Client: The target is an anti-sigma factor antagonist from the Terrabacteria group: MEITVNPVGEQAAVVQLRGRLDLLVANDVKQRLVKAVNEGFRLLVIDMSEVSFVDSSGLGALIGGLKAARLAGGDLRLAQPGAQALAMLELTTLNRVLRPFPNVTEALQASL

The starting nanobody is: EVQLVESGGGLVQPGGSLTLSCAASGFISSIKIVAWYRQAPGKKRELVAGIFNGTTKKYADSVKGRFTISRDNAKNSVYLQMNSLRAEDTAVYYCAAVALNRGGGTLHLYWGQGTLVTVSS

This is the structural model for those sequences.
């Protein structure tokens, strides 16, 4: 799992994830998302275009980041989830709280 | 680990019917959700029908009243009865299950390999 945080303005960042979002990396991903919020990025857009697999622990890490962002008055949004990630979100009904968007631009521009 | 194998796809005329089957094997007692997805050429894979928490059935709006999902626990099988088929139903149909992996109490999504349904006059 590679994690790249790209600032967009003063309060937003695009977080690019590459690889498998699973139990082995869930804690590291969560901690990096929380760190980004603590650095002042209240809006996090998770670019999932290069995420090949997600399990329930990986979804839990994203939920942890979402909670941190919302406590700071912001949000966490998903962009470009692949078929496996999108189906996992849909079947677990987590797509209601982890909002999937077709691209990064729409995720950045969406209202709360 | 759960393994899923679809069967029953084929060529059918508009207005016809077809039954898809999905046989499950492996750690099947851990299955929480079963579903059918489909993917037409050049389109994203979409949910067609699912059975949630063992009892609750949900359908895509495009198939309501025409498709029925069912489960036979004795045969460890999931079925999709497709009636009143239309050209736009042409797709590869995938069986899906959400289940625990063997080592660990995490939920995983498992796919079958797919079965092609072609609706053509």
């Amino acid at each position: 799992m590679e994690i790249t945080v790209n600032p967009v303005g003063e309060q937003a960042a695009v977080v690019q994830l590459r690889g498998r979002l699973d139990l082995l990396v869930a804690n590291d991903v969560k901690q990096r998302l929380v760190k980004a919020v603590n650095e002042g990025f209240r809006l996090l857009v998770i670019d999932m275009s290069e995420v090949s697999f997600v399990d329930s622990s990986g979804l839990g890490a994203l939920i942890g980041g979402l909670k941190a962002a919302r406590l700071a008055g912001g949000d966490l949004r998903l962009a470009q989830p692949g078929a496996q990630a999108l189906a996992m979100l849909e079947l677990t009904t987590l797509n209601r709280v982890l909002r999937p968007f077709p691209n990064v631009t729409e995720a950045l521009q969406a209202s709360l | 680990e759960v393994q899923l194998v679809e069967s029953g796809g084929g060529l059918v005329q508009p207005g016809g019917s077809l039954t898809l089957s999905c046989a499950a094997s492996g750690f099947i007692s851990s299955i929480k959700i079963v579903a059918w997805y489909r993917q037409a050429p050049g389109k994203k894979r979409e949910l067609v029908a699912g059975i949630f928490n063992g009892t609750t059935k949900k359908y895509a709006d495009s198939v309501k009243g025409r498709f029925t999902i069912s489960r036979d626990n004795a045969k460890n099988s999931v079925y999709l009865q497709m009636n009143s088929l239309r050209a736009e139903d042409t797709a590869v149909y995938y069986c899906a299950a959400v289940a625990l992996n063997r080592g660990g109490g995490t939920l995983h999504l498992y796919w079958g390999q797919g079965t092609l349904v072609t609706v053509s006059s």

Consultant: All structures and binding effects here are computational predictions, not experimental measurements.

Client: Numbering sequentially along each chain, what does His108→Tyr in the binder's CDR3 do?

Consultant: Predicted binding is essentially unchanged. Histidine lies against the target's loop residues Phe53 and Asp55, and tyrosine does the same, so the larger ring seems to add little. The starting design remains the reference, the best so far, on which each mutant is built and against which it is judged.

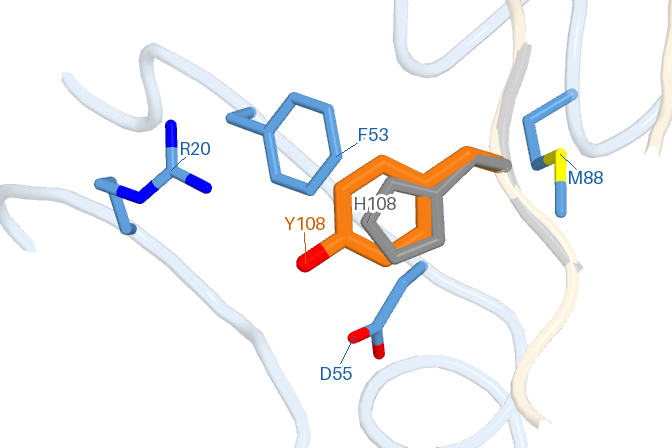
His108→Tyr, with the old side chain gray, the new one orange, and target Arg20, Phe53, Asp55 and Met88 blue. In every panel, a dashed line is a polar contact in that particular model; the text follows the consensus of the predictions, so the two can differ.

Client: What about Ile33→Phe in CDR1?

Consultant: This mutant is expected to be a much weaker binder. Isoleucine rests on Leu91, in a target helix, whereas with phenylalanine the nanobody cannot be placed reliably. Both side chains are hydrophobic, so the likely problem is fitting a rigid ring into limited space.

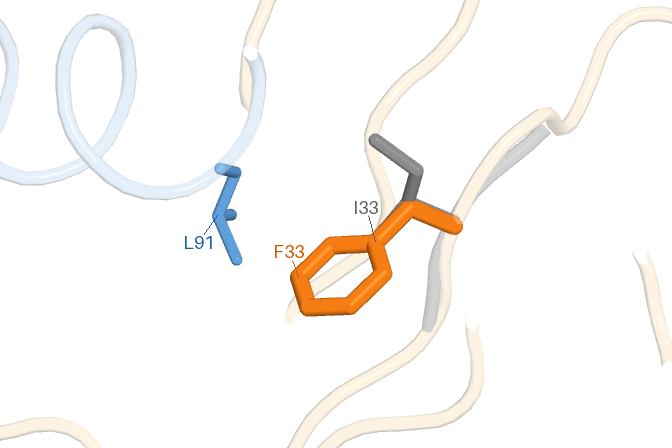
Ile33→Phe laid onto the reference pose, beside target Leu91.

Client: And Ala35→Leu + Thr106→His, in CDR1 and CDR3?

Consultant: The pair is predicted to destabilize the complex greatly. In the reference, Ala35 just grazes target Leu91 and Thr106 sits against target Leu23. The mutant has no dependable binding arrangement. Either larger side chain could crowd the interface, but their effects cannot be separated.

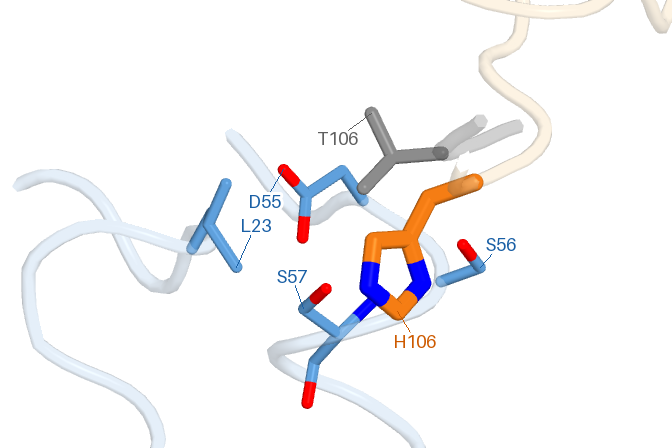
Thr106→His laid onto the reference pose, with target Leu23, Asp55, Ser56 and Ser57.

Client: How does Leu107→Tyr in CDR3 fare?

Consultant: It is expected to make little difference. The backbone at 107 hydrogen-bonds to the backbone and side chain of target Ser56 with either residue present. Tyrosine gives up leucine's packing against Ser56, while binder Thr106 gains contact with target Asp55, perhaps an even trade. Leucine stays.

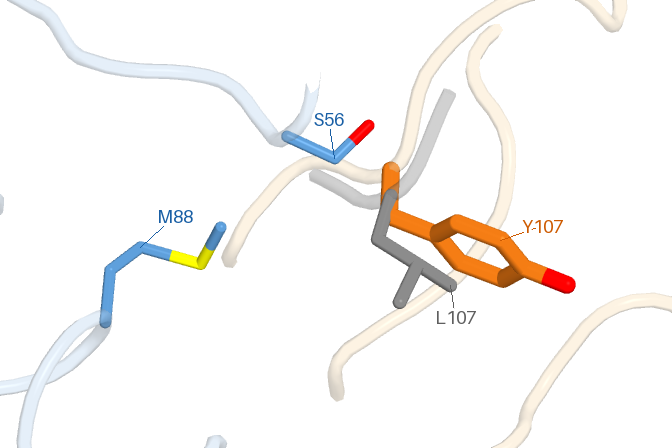
Leu107→Tyr with target Ser56 and Met88.

Client: What happens with Leu107→Lys + His108→Tyr?

Consultant: Predicted binding is reduced. Both positions keep their target partners, Ser56 for 107 and Phe53 and Asp55 for 108, but binder Thr106 loses contact with target Leu23. Since His108→Tyr alone is neutral, suspicion falls on lysine, by itself or in combination. Its charge may be costly to withdraw from water.

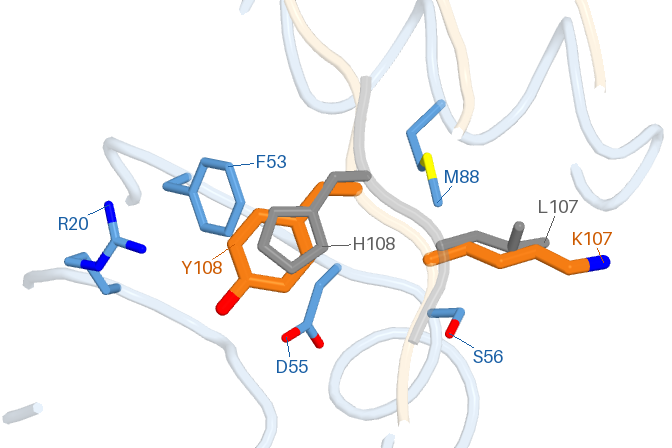
Leu107→Lys + His108→Tyr with target Arg20, Phe53, Asp55, Ser56 and Met88.

Client: What about Ile33→Ser + His108→Gln?

Consultant: This mutant is expected to be a much stronger binder and becomes the reference. Where isoleucine leans on target Leu91, serine hydrogen-bonds to that residue's backbone. Gln108 keeps contact with target Phe53 but leaves Asp55. Binder Ala35 now nestles against target Leu91, and binder Val98 against target Met88. A small hydroxyl-bearing residue may let the helix settle closer, although neither mutation appears alone, so the credit belongs to the pair.

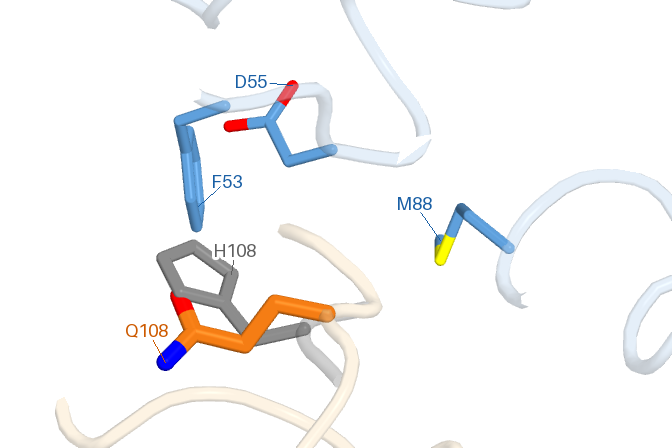
His108→Gln with target Phe53, Asp55 and Met88.

Client: And Leu109→Ile, further along CDR3?

Consultant: Predicted binding stays about level. Leucine lies against Gln84 and Ala87 on the target helix, and isoleucine keeps those contacts while also reaching Leu91. This surface apparently accepts either aliphatic shape, and the added contact brings no clear benefit. The reference keeps Leu109.

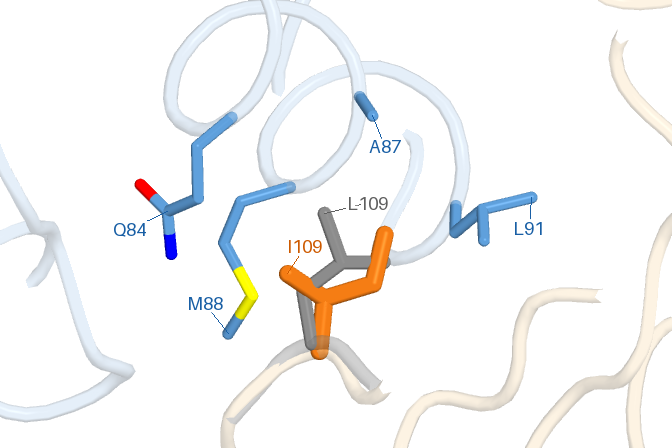
Leu109→Ile with target Gln84, Ala87, Met88 and Leu91.

Client: What does Ser33→Leu do in CDR1?

Consultant: It is expected to hurt badly. Leucine has no hydroxyl to make serine's hydrogen bond to the backbone of target Leu91, and the mutant finds no convincing fit. Together with the phenylalanine result, this suggests that position 33 suits a small polar residue, even though its target neighbor is hydrophobic.

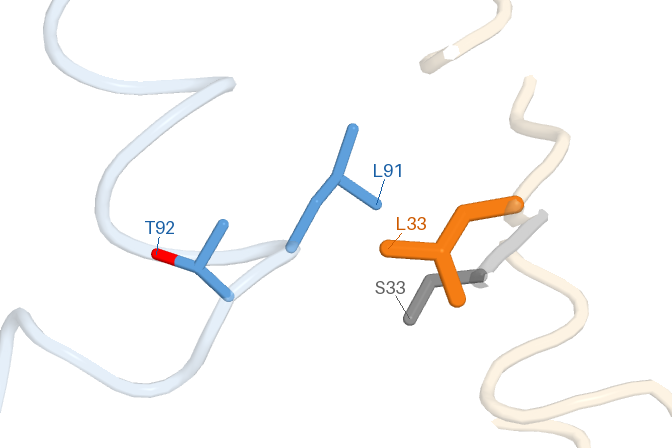
Ser33→Leu with target Leu91 and Thr92.

Client: How about Leu107→Ser + Gln108→Tyr?

Consultant: That combination is expected to be a weaker binder. Ser107 retains the backbone hydrogen bonds to target Ser56 but not the packing, while Tyr108 touches target Asp55 as well as Phe53. Binder Thr106 gains hydrogen bonds to target Asp55 and Ser56, yet binder Ala35 comes away from target Leu91. New polar bonds must displace bonds to water, so they may not repay the lost packing.

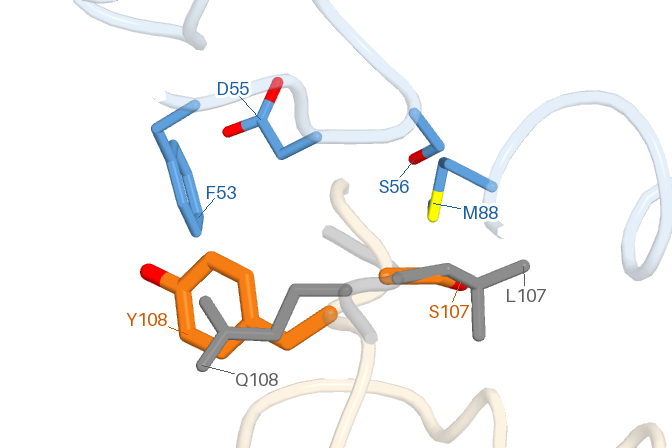
Leu107→Ser + Gln108→Tyr with target Phe53, Asp55, Ser56 and Met88.

Client: And Leu107→Gln + Leu109→His?

Consultant: Predicted binding is sharply reduced. In the reference, Leu107 holds target Ser56 and Leu109 covers target Gln84 and Ala87. The mutant's placement is too uncertain to assign contacts. Making both leucines more polar plausibly removes useful hydrophobic surface, though neither mutation can be singled out.

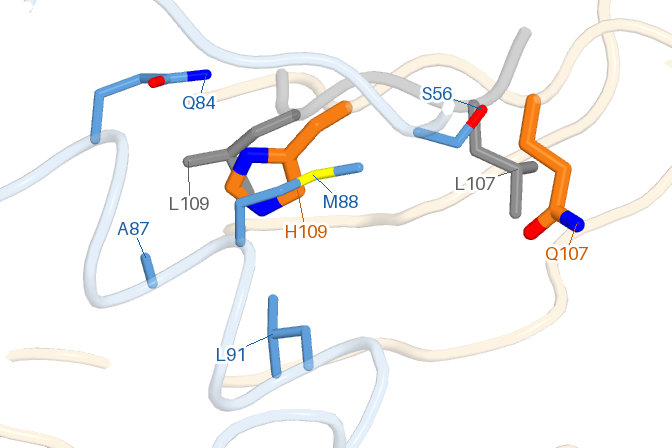
Leu107→Gln + Leu109→His laid onto the reference pose, with target Ser56, Gln84, Ala87, Met88 and Leu91.

Client: What about Phe52→Ile in CDR2?

Consultant: It is predicted to stabilize the complex, and this mutant becomes the reference. Phenylalanine touches target Leu91 and Thr93, whereas isoleucine keeps only Leu91. The contacts alone do not explain the gain; a compact, branched side chain may simply fit that leucine more comfortably than a flat ring.

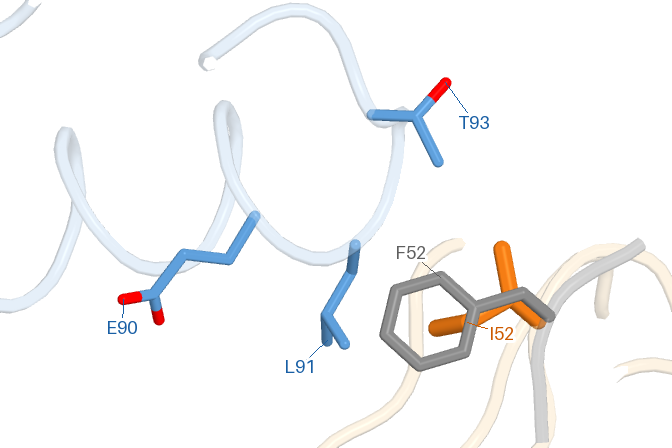
Phe52→Ile with target Glu90, Leu91 and Thr93.

Client: How does Leu107→Asn fare?

Consultant: A much weaker binder is expected. The backbone hydrogen bonds to target Ser56 persist, and binder Thr106 even gains a hydrogen bond to target Asp55, so the contacts do not account for the drop. Since tyrosine is tolerated here, a sizeable, uncharged side chain with ample nonpolar surface may help support the CDR3 loop.

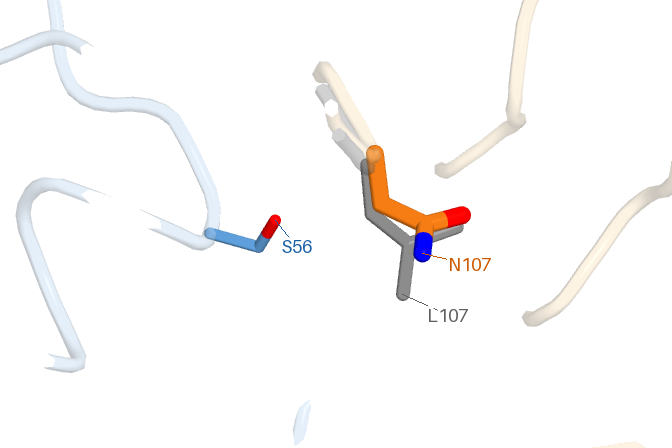
Leu107→Asn beside target Ser56.

Client: What happens with Leu107→Asp + Leu109→Asp?

Consultant: The pair is expected to hurt severely. The reference's Leu107 bonds through its backbone to target Ser56, and its Leu109 lies across target Gln84, Ala87 and Met88. With the aspartates, no trustworthy complex emerges. Burying negative charge against a largely nonpolar patch is probably costly, though each mutation's share is unknown.

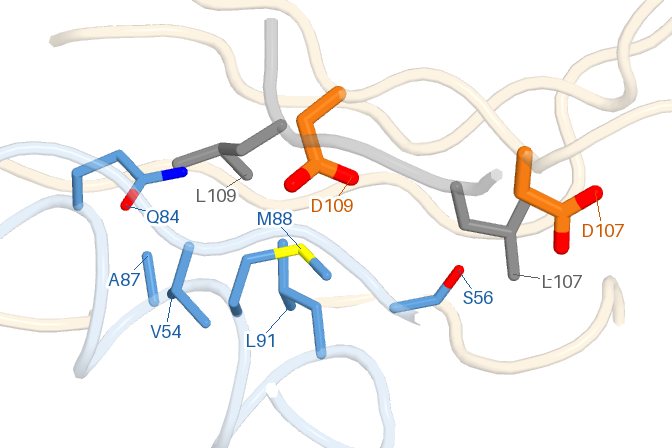
Leu107→Asp + Leu109→Asp laid onto the reference pose, with target Val54, Ser56, Gln84, Ala87, Met88 and Leu91.

Client: And Val98→Phe, near the start of CDR3?

Consultant: It is predicted to destabilize the complex substantially. Valine fits against target Met88 and Leu91, while phenylalanine meets Met88 and Thr92. Binder Ser33 loses its hydrogen bond to target Leu91, framework Tyr37 loses its packing on that leucine, and binder Leu109 parts from target Gln84. The ring seems to wedge the helix away from its other partners.

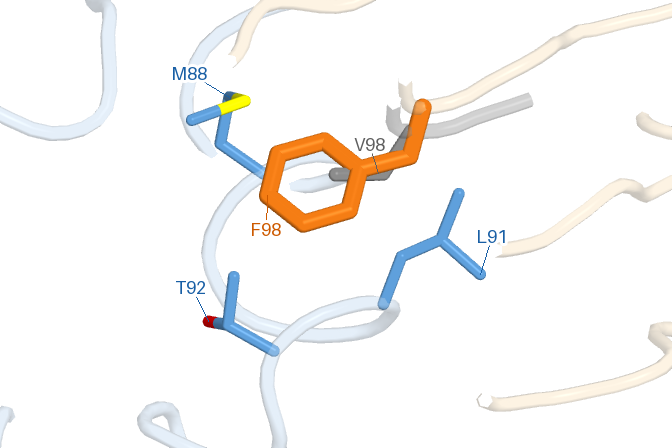
Val98→Phe with target Met88, Leu91 and Thr92.

Client: What does Val98→Tyr do?

Consultant: Predicted binding is again greatly reduced. Tyrosine likewise keeps target Met88 and exchanges Leu91 for Thr92, and binder Ser33 and Tyr37 again lose their hold on target Leu91. The similar behavior of the two rings points to bulk as the problem. Valine stays.

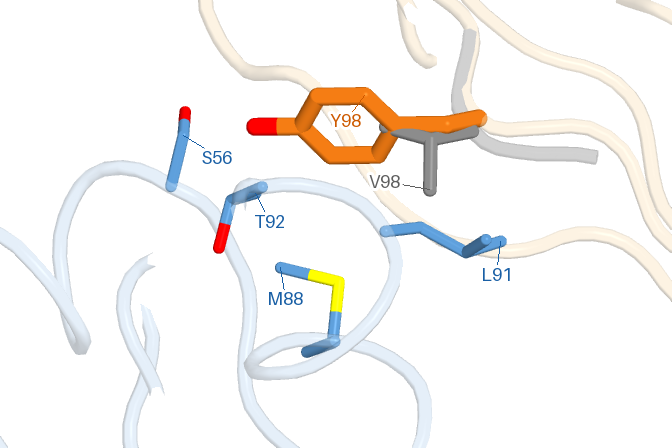
Val98→Tyr with target Ser56, Met88, Leu91 and Thr92.

Client: How about Gly104→Thr in CDR3?

Consultant: It is expected to help, and it is carried into the reference. Glycine has no consistent contact with the target, and threonine only brushes target Leu23, but binder Thr106 gains a hydrogen bond to target Asp55. That bond also appears in mutants predicted to be weaker, so it is unlikely to be the whole explanation. Replacing flexible glycine with a branched residue may steady the loop.

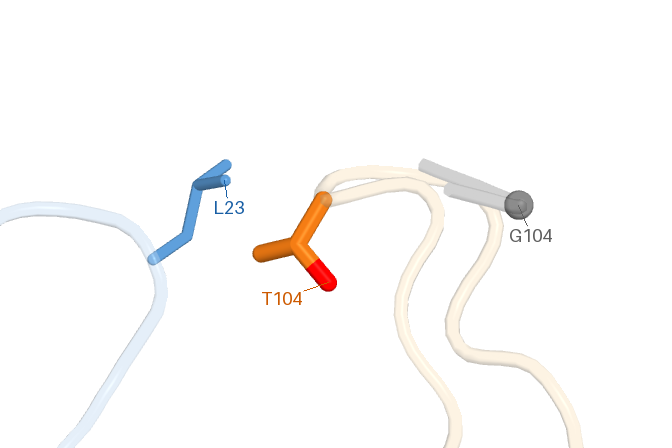
Gly104→Thr beside target Leu23, with the previous binder laid onto the new pose.

Client: Which design ranks best overall?

Consultant: The one carrying Ile33→Ser + Phe52→Ile + Gly104→Thr + His108→Gln. It is expected to be a much stronger binder than the starting nanobody, and its interface is predicted with confidence.

Its sequence is: EVQLVESGGGLVQPGGSLTLSCAASGFISSIKSVAWYRQAPGKKRELVAGIINGTTKKYADSVKGRFTISRDNAKNSVYLQMNSLRAEDTAVYYCAAVALNRGTGTLQLYWGQGTLVTVSS

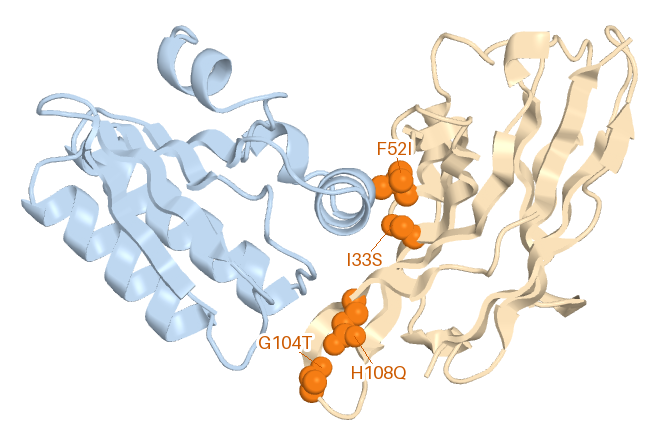
The whole final complex, with the target pale blue, the binder pale orange and the side chains that differ from the start as orange spheres.

Client: So what does this target want from a binder?

Consultant: The predictions favor a close fit around target Leu91, built mostly from modest side chains. On the binder, that means a small hydrogen-bonding serine at 33, alanine at 35, an aliphatic isoleucine at 52 and a compact valine at 98. Framework Tyr37 contacts target Ala87 and Leu91 and hydrogen-bonds to Glu90, while framework Trp111 rests on target Ala87, though neither position is varied here. Leucine or isoleucine at binder position 109 covers the helix near target Gln84 and Ala87.

On the neighboring patch, they favor a CDR3 whose backbone at 107 bonds to target Ser56, with leucine or tyrosine as the side chain. Around it, binder Thr106 meets target Leu23 and Asp55, binder Gln108 lies against target Phe53, and threonine is preferred to glycine at 104.

They disfavor large hydrophobic residues at binder position 33, aromatic rings at 98 and asparagine at 107. Paired mutations also suggest, less directly, avoiding other small polar or charged residues at 107, polar or charged ones at 109, and added bulk at 35 and 106 together. Extra hydrogen bonds alone do not ensure better predicted binding, so preserving the fit around target Leu91 looks like the priority.